# Fitting a nanobody to a RelE/ParE family toxin

The surface this nanobody covers consists mainly of two helices and the short turn between them, with small and hydrophobic side chains bordered by charged ones. It belongs to a bacterial RelE/ParE family toxin from a type II toxin-antitoxin system.

Target sequence: MTGKKKAGRSLDILWSDRAKDDLAAIGDYIAADNPRAAMQWVDKLISDIERAAAMPLAGRIVPEYADRRDIREVFRRTYRIVYRVRDEAIEVLTIFEGHRVFPEEAIDREK

Starting nanobody: QVQLQESGGGLVQAGGSLRLSCAASGSTFRIKNAGWYRQAPGKEREFVAAINSGGTTNYADSVKGRFTISRDNAKNTVYLQMNSLKPEDTAVYYCAVILPGDPPKLYWGQGTQVTVSS

The two are predicted to dock like this:
């Protein structure tokens, strides 16, 4: 429930199947050695996404798709959180460590 | 809908023990990673202990050797055994869990009060 005052219009947050799987896999990977760090990472990553929903165009245009102004990203440590801006929502498309090749199917599969 | 049921809090004398429980229900997903956090009045919420699905644990320095986190996967439940309690341990204790699901996120319990007197 929300007792919080709105700072402005915050978009709804939608999750692609890939993004849900990515978060789960990264969480499991971190938790294998450091369950405290996994808890922190998930908590902070969700906060980052909530902030993006409040200011969708503040995220960086993804360099791999520089002609797509609706494809944005924010960062959590070495992770890139990629989302698409829609009329009334942001859609989290993928979450991945920034040294990896951009998972282009995350964009194409979502239309 | 996911529901977390915390229990086991209460009033106890310094040096005493309590065992907190946190059970997840309302979901077909099993707890993957879980933790206990606490918040004393006027302070920020702080980490106490965490455990992964395989039983690997972490503890805050302030509770090491006194608190033990454990889990019963058959009951989808996480525990915090708190021994040698001190007045400084007085706080509301919150269970937090990561569930695989839609969305995968950190789920929080409503909290249970632990008060350590004297």
């Amino acid at each position: 429930m929300t007792g919080k005052k709105k700072a402005g219009r915050s978009l709804d947050i939608l999750w692609s199947d890939r993004a849900k799987d990515d978060l789960a896999a990264i969480g499991d990977y971190i938790a294998a050695d450091n369950p405290r760090a996994a808890m922190q990472w998930v908590d902070k990553l969700i906060s980052d996404i909530e902030r993006a929903a409040a200011m969708p165009l503040a995220g960086r245009i993804v360099p791999e798709y520089a002609d797509r102004r609706d494809i944005r990203e924010v960062f959590r440590r070495t992770y890139r959180i990629v989302y698409r801006v829609r009329d009334e929502a942001i859609e989290v498309l993928t979450i991945f460590e920034g040294h990896r090749v951009f998972p282009e199917e995350a964009i194409d599969r979502e239309k | 809908q996911v529901q977390l049921q915390e229990s086991g809090g209460g009033l106890v004398q310094a040096g005493g023990s309590l065992r907190l429980s946190c059970a997840a229900s309302g979901s077909t997903f099993r707890i993957k990673n879980a933790g206990w956090y606490r918040q004393a009045p006027g302070k920020e919420r702080e980490f106490v202990a965490a455990i992964n699905s395989g039983g690997t644990t972490n503890y805050a320095d302030s509770v090491k050797g006194r608190f033990t986190i454990s889990r019963d996967n058959a009951k989808n439940t996480v525990y915090l055994q708190m021994n040698s309690l001190k007045p400084e341990d007085t706080a509301v204790y919150y269970c937090a869990v990561i569930l695989p699901g839609d969305p995968p996120k950190l789920y929080w319990g409503q909290g249970t009060q632990v008060t350590v007197s004297s």

All structures and binding outcomes here are computed, not measured. Numbering is sequential along each chain, with no antibody scheme, and residues belong to the nanobody unless marked as the target's.

Initially, the CDR1 loop reaches target Asp28, Pro35 and Met39, CDR2 covers the turn around target Pro35, and CDR3 spans both helices.

## Trial 1: A50W+N52F+A96W

Would A50W+N52F+A96W be preferred over the starting design?

Prediction: No, the starting design binds far better. In CDR2, Ala50 rests against target Pro35 and Arg36, while Asn52 hydrogen-bonds to the backbone of target Ala31. Ala96 in CDR3 grazes target Met39. Three aromatic replacements leave no reliable binding pose, possibly through crowding.

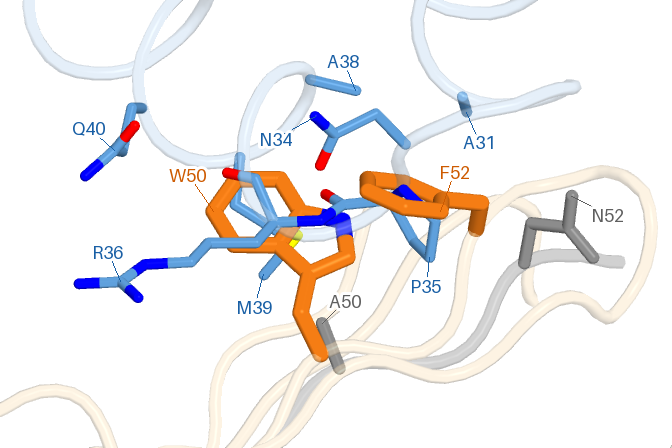
A50W and N52F overlaid on the earlier pose near target Ala31, Pro35 and Arg36, with old side chains gray, new ones orange and target residues blue. Only one of the repeated predictions is pictured each time, with dashes for its possible hydrogen bonds; only those that persist from model to model count as bonds in the text.

## Trial 2: A96L+I98V+L106F

How does affinity change with A96L+I98V+L106F?

Prediction: It falls sharply. In CDR3, Ile98 lies against target Met39 and Val42, and Leu106 against target Met39 and Asp43. The replacements remain hydrophobic, yet the variant cannot be placed confidently, suggesting that shape matters too.

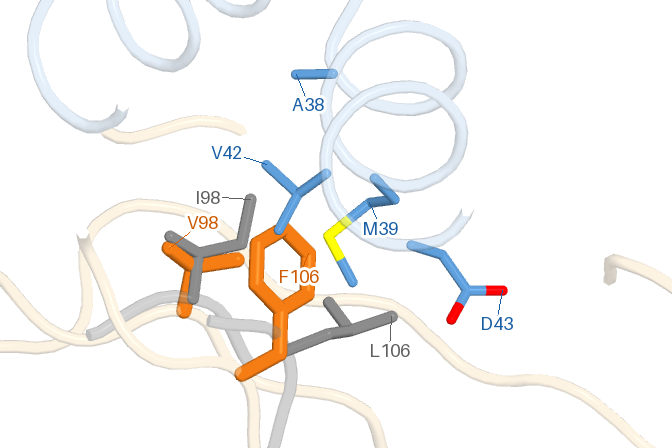
L106F and I98V overlaid on the earlier pose near target Met39, Val42 and Asp43.

## Trial 3: L106W

Is L106W beneficial?

Prediction: No, it is strongly detrimental. This mutation alone makes the pose uncertain. Tryptophan may fit poorly where leucine meets target Met39 and Asp43.

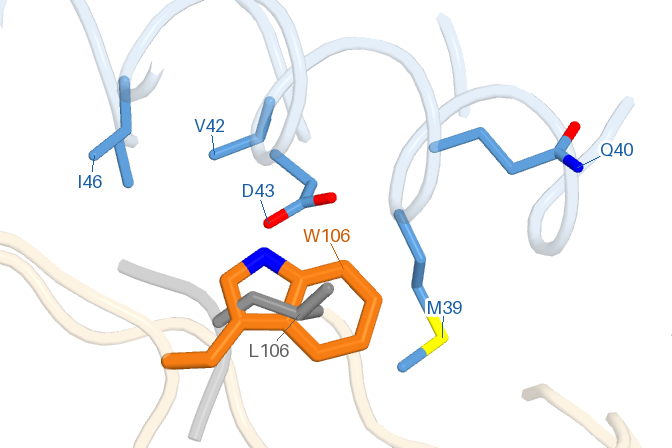
L106W near target Met39, Asp43 and Ile46.

## Trial 4: A50P+T56V+P104G

How does A50P+T56V+P104G stack up against the starting design?

Prediction: Far behind it. Ala50 and Thr56 originally touch target Pro35, and Pro104 in CDR3 touches target Lys20 and Leu23. No dependable pose emerges for the variant. Adding one proline and removing another could disturb the loops, but the effects cannot be separated.

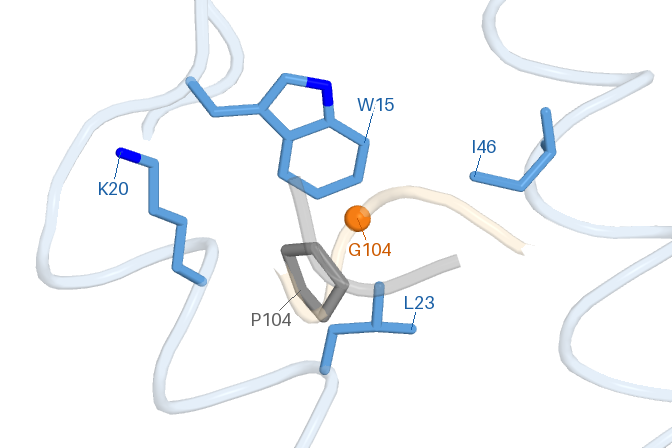
P104G near target Trp15, Lys20 and Leu23.

## Trial 5: N33I+N52S

Would N33I+N52S be preferred over the starting design?

Prediction: Yes, it binds better and becomes the working design. Both asparagines' hydrogen bonds to the target backbone disappear. Ile33 in CDR1 retains contact with target Pro35 and Met39 and adds target Ala31, which Ser52 also touches. Thr56 gains a hydrogen bond to the backbone of target Ala32. Nonpolar packing plausibly suits this patch, though neither mutation is tested alone.

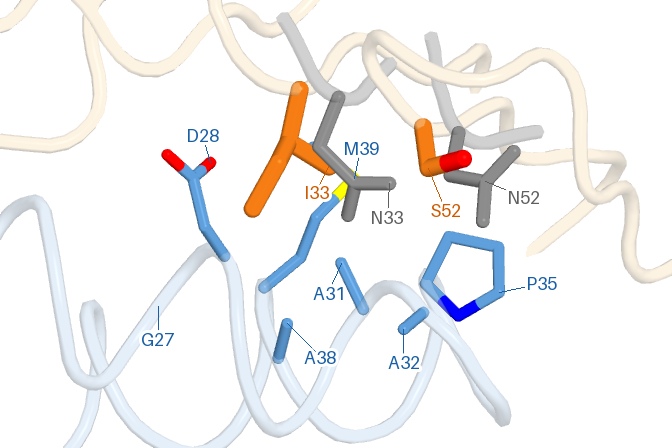
N33I and N52S near target Ala31, Pro35 and Met39.

## Trial 6: S52L

What does S52L do to affinity?

Prediction: It falls steeply. Serine sits against target Ala31, whereas leucine yields no trustworthy pose. Together with the earlier phenylalanine variant, this suggests limited room at position 52.

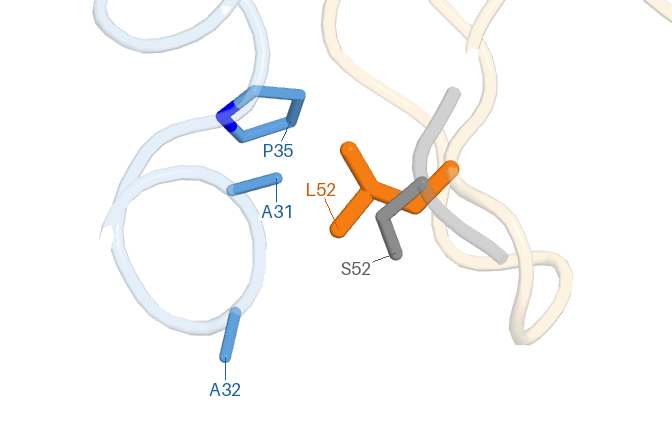
S52L near target Ala31, Ala32 and Pro35.

## Trial 7: I33Y+T56G

Does I33Y+T56G benefit binding?

Prediction: No, it is detrimental. Tyr33 hydrogen-bonds to the backbone of target Gly27 but loses target Pro35. Gly56 gives up threonine's packing and its bond to target Ala32. Either loss could outweigh the new bond.

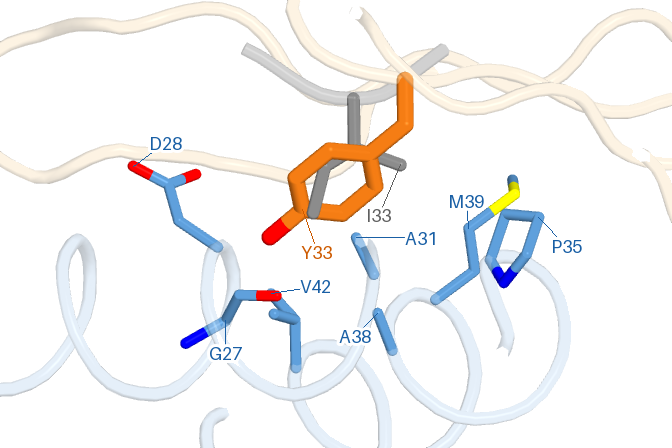
I33Y near target Gly27, Ala31 and Met39.

## Trial 8: T57Y

How does T57Y compare with the working design?

Prediction: Roughly level, and it is not kept. Either side chain at this CDR2 position only brushes target Pro35. A new hydrogen bond from Asn58 to target Asn34 brings no net gain.

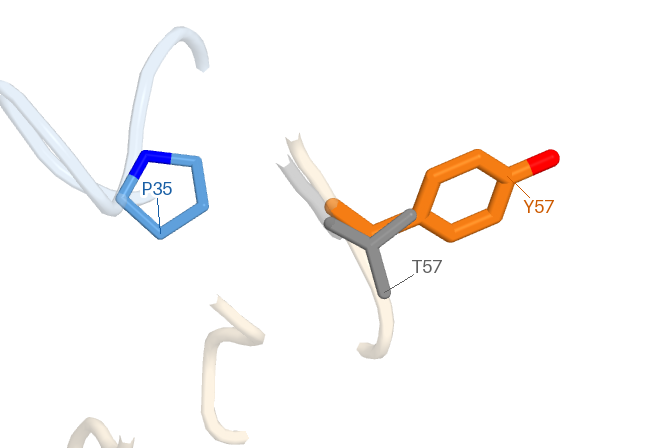
T57Y near target Pro35.

## Trial 9: G35E+L106N

Would G35E+L106N be preferred?

Prediction: No, the working design binds far better. Glu35 in CDR1 presses against target Met39, which glycine hardly reached, and Asn106 trades packing for a hydrogen bond to target Asp43. A charge beside methionine, or the loss of leucine, may be costly.

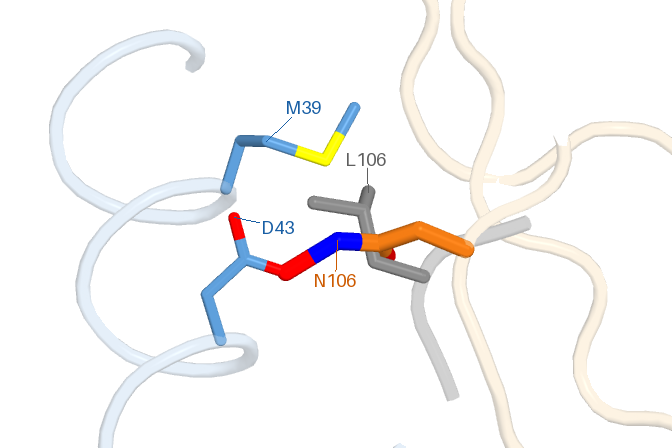
L106N near target Met39 and Asp43.

## Trial 10: G101S

How does affinity respond to G101S?

Prediction: It holds steady, and glycine stays. Gly101 in CDR3 scarcely reaches target Lys20, and serine makes no lasting contact, so little seems at stake.

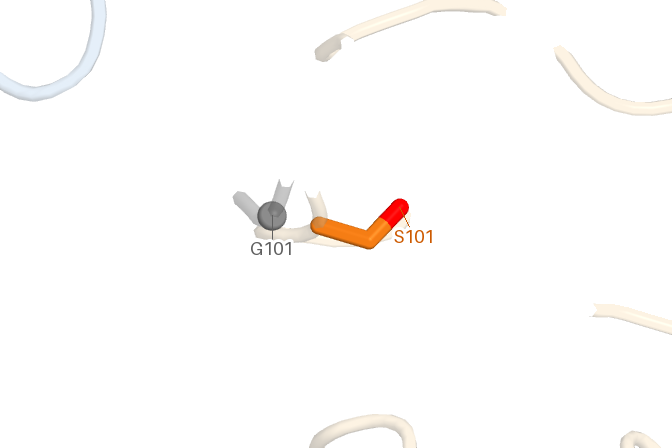
G101S, with no target residue close enough to draw.

## Trial 11: A34I+T57D+A96E

Is A34I+T57D+A96E beneficial?

Prediction: No, it is highly detrimental. Positions 34 and 57 remain marginal, while Glu96 now lies against target Met39. CDR3 loses packing with target Lys20 and Ile46. Burying a carboxylate beside methionine is one possible cause.

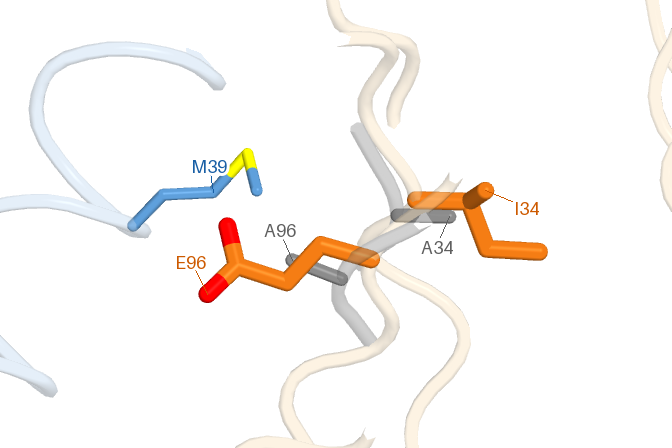
A96E and A34I near target Met39.

## Trial 12: K32Y

Where does K32Y stand against the working design?

Prediction: About level, and it is not adopted. In CDR1, lysine's salt bridge to target Asp28 gives way to hydrogen bonds with target Ala24 and Asp28, plus packing. Ile33 and Ser52 lose contact with target Ala31, perhaps offsetting those gains.

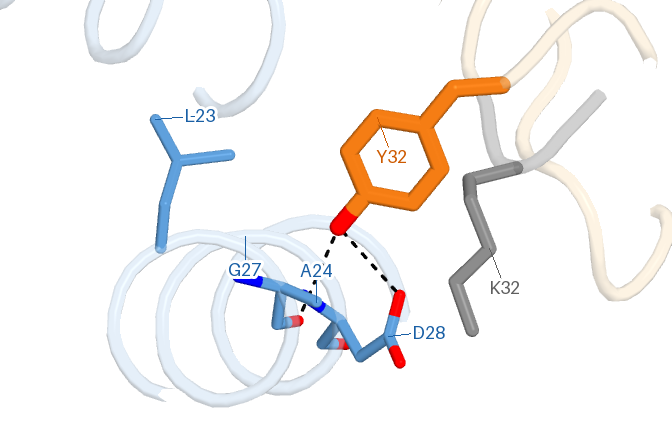
K32Y near target Ala24, Gly27 and Asp28.

## Trial 13: K105N

Would K105N be preferred?

Prediction: Yes, it binds better and joins the working design. Both side chains at this CDR3 position lean on target Ile46, so the contacts do not explain the gain.

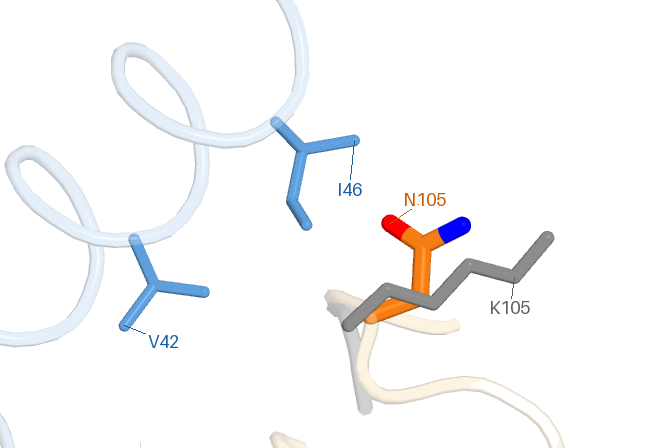
K105N near target Val42 and Ile46.

## Trial 14: N58K+I98S+P104R

What happens to affinity with N58K+I98S+P104R?

Prediction: It drops sharply. Asn58 in CDR2 covers target Asn34 through Arg36, Ile98 meets target Met39 and Val42, and Pro104 meets target Trp15, Lys20 and Leu23. Changing all three leaves no convincing pose, perhaps because two nonpolar anchors become polar.

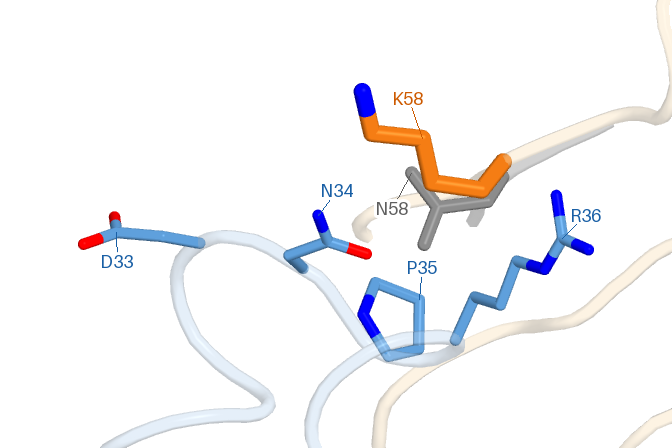
N58K near target Asn34, Pro35 and Arg36.

## Trial 15: S53A+P100T+L106G

Does S53A+P100T+L106G help binding?

Prediction: No, it hurts greatly. Positions 53 and 100 lose only faint contacts, but Gly106 loses leucine's packing against target Asp43, and Asn105 loses target Ile46. Removing leucine is a plausible cause, though it is not isolated.

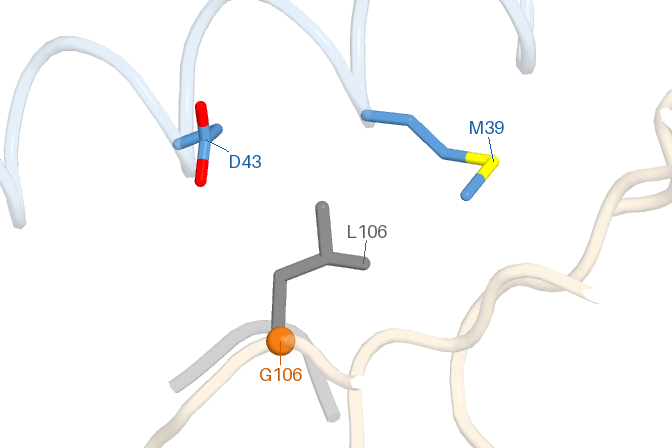
L106G near target Met39 and Asp43.

## Trial 16: K32L+S53A+N58R

How does K32L+S53A+N58R stack up against the working design?

Prediction: Ahead of it, and all three mutations carry forward. Leu32 exchanges the salt bridge for packing against target Ala24 and Asp28. Ala53 in CDR2 stays peripheral. Arg58 keeps target Asn34 and Pro35 but loses target Arg36, while Ile33 gains target Ala38. Packing may compensate for the lost polar bonds, but no single mutation earns the credit.

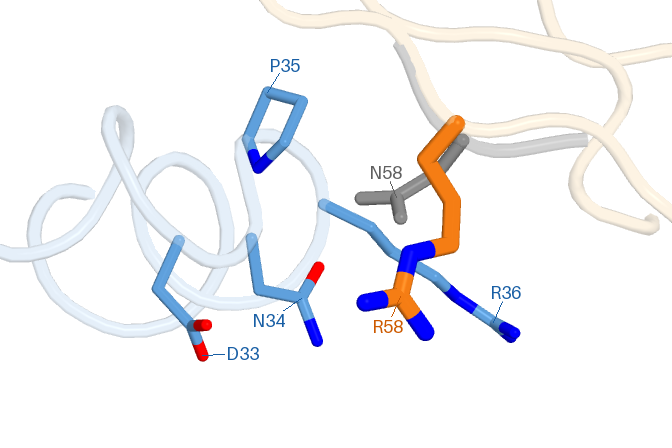
N58R near target Asn34, Pro35 and Arg36.

## Trial 17: A53Q+G101A

Would A53Q+G101A be preferred?

Prediction: No, the working design binds better. Both positions still only skim the target. Asp102 gains a salt bridge to target Lys20, but Leu32 loses target Asp28 and Ile33 loses target Ala38, suggesting an indirect cost to CDR1.

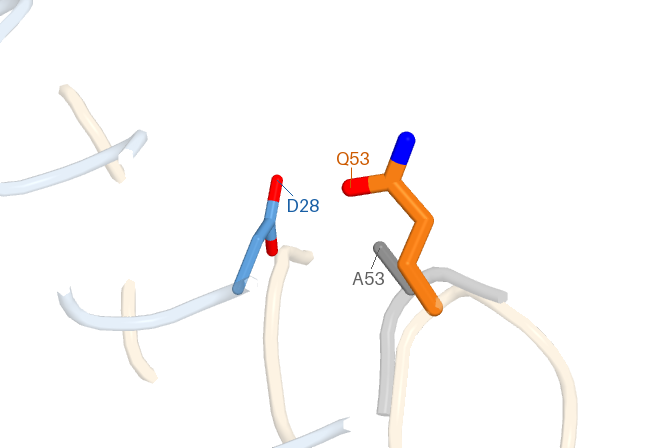
A53Q near target Asp28.

## Trial 18: P100T+P103Y+N105S

How does affinity change with P100T+P103Y+N105S?

Prediction: It falls. These CDR3 positions make at most glancing contacts before and after. Asp102 again pairs with target Lys20 while CDR1 loses packing. Removing two prolines might also loosen CDR3.

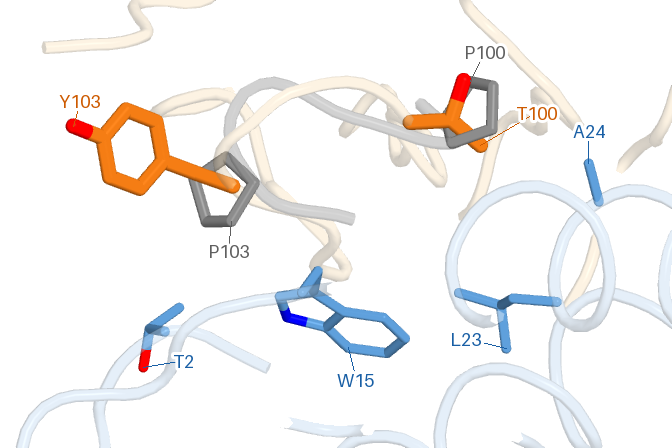
P100T and P103Y near target Trp15, Leu23 and Ala24.

## What this target wants

The best design carries K32L+N33I+N52S+S53A+N58R+K105N and is predicted to bind far better than the start, with a confidently modelled interface.

Final nanobody: QVQLQESGGGLVQAGGSLRLSCAASGSTFRILIAGWYRQAPGKEREFVAAISAGGTTRYADSVKGRFTISRDNAKNTVYLQMNSLKPEDTAVYYCAVILPGDPPNLYWGQGTQVTVSS

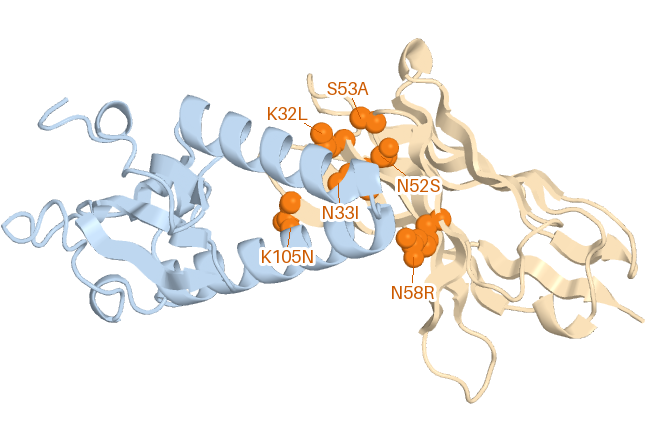
The final complex, with the target pale blue, the nanobody pale orange and side chains that differ from the start as orange spheres.

The predictions favor moderately sized nonpolar side chains across the helices: Leu32 against target Ala24 and Asp28, Ile33 among target Ala31, Pro35 and Met39, Ile98 against target Met39 and Val42, Pro104 beside target Trp15 and Lys20, and Leu106 against target Asp43.

Around the turn, they favor small Ala50 and Ser52, a hydrogen bond from Thr56 to the backbone of target Ala32, and packing by Arg58 and framework Phe47. At position 105, asparagine is preferred to lysine.

They disfavor bulk at position 52 and tryptophan at 106. Less certainly, because the mutations come in groups, they also disfavor other replacements of Leu106, enlarging Ala96, placing glutamate beside target Met39 and removing the CDR3 prolines.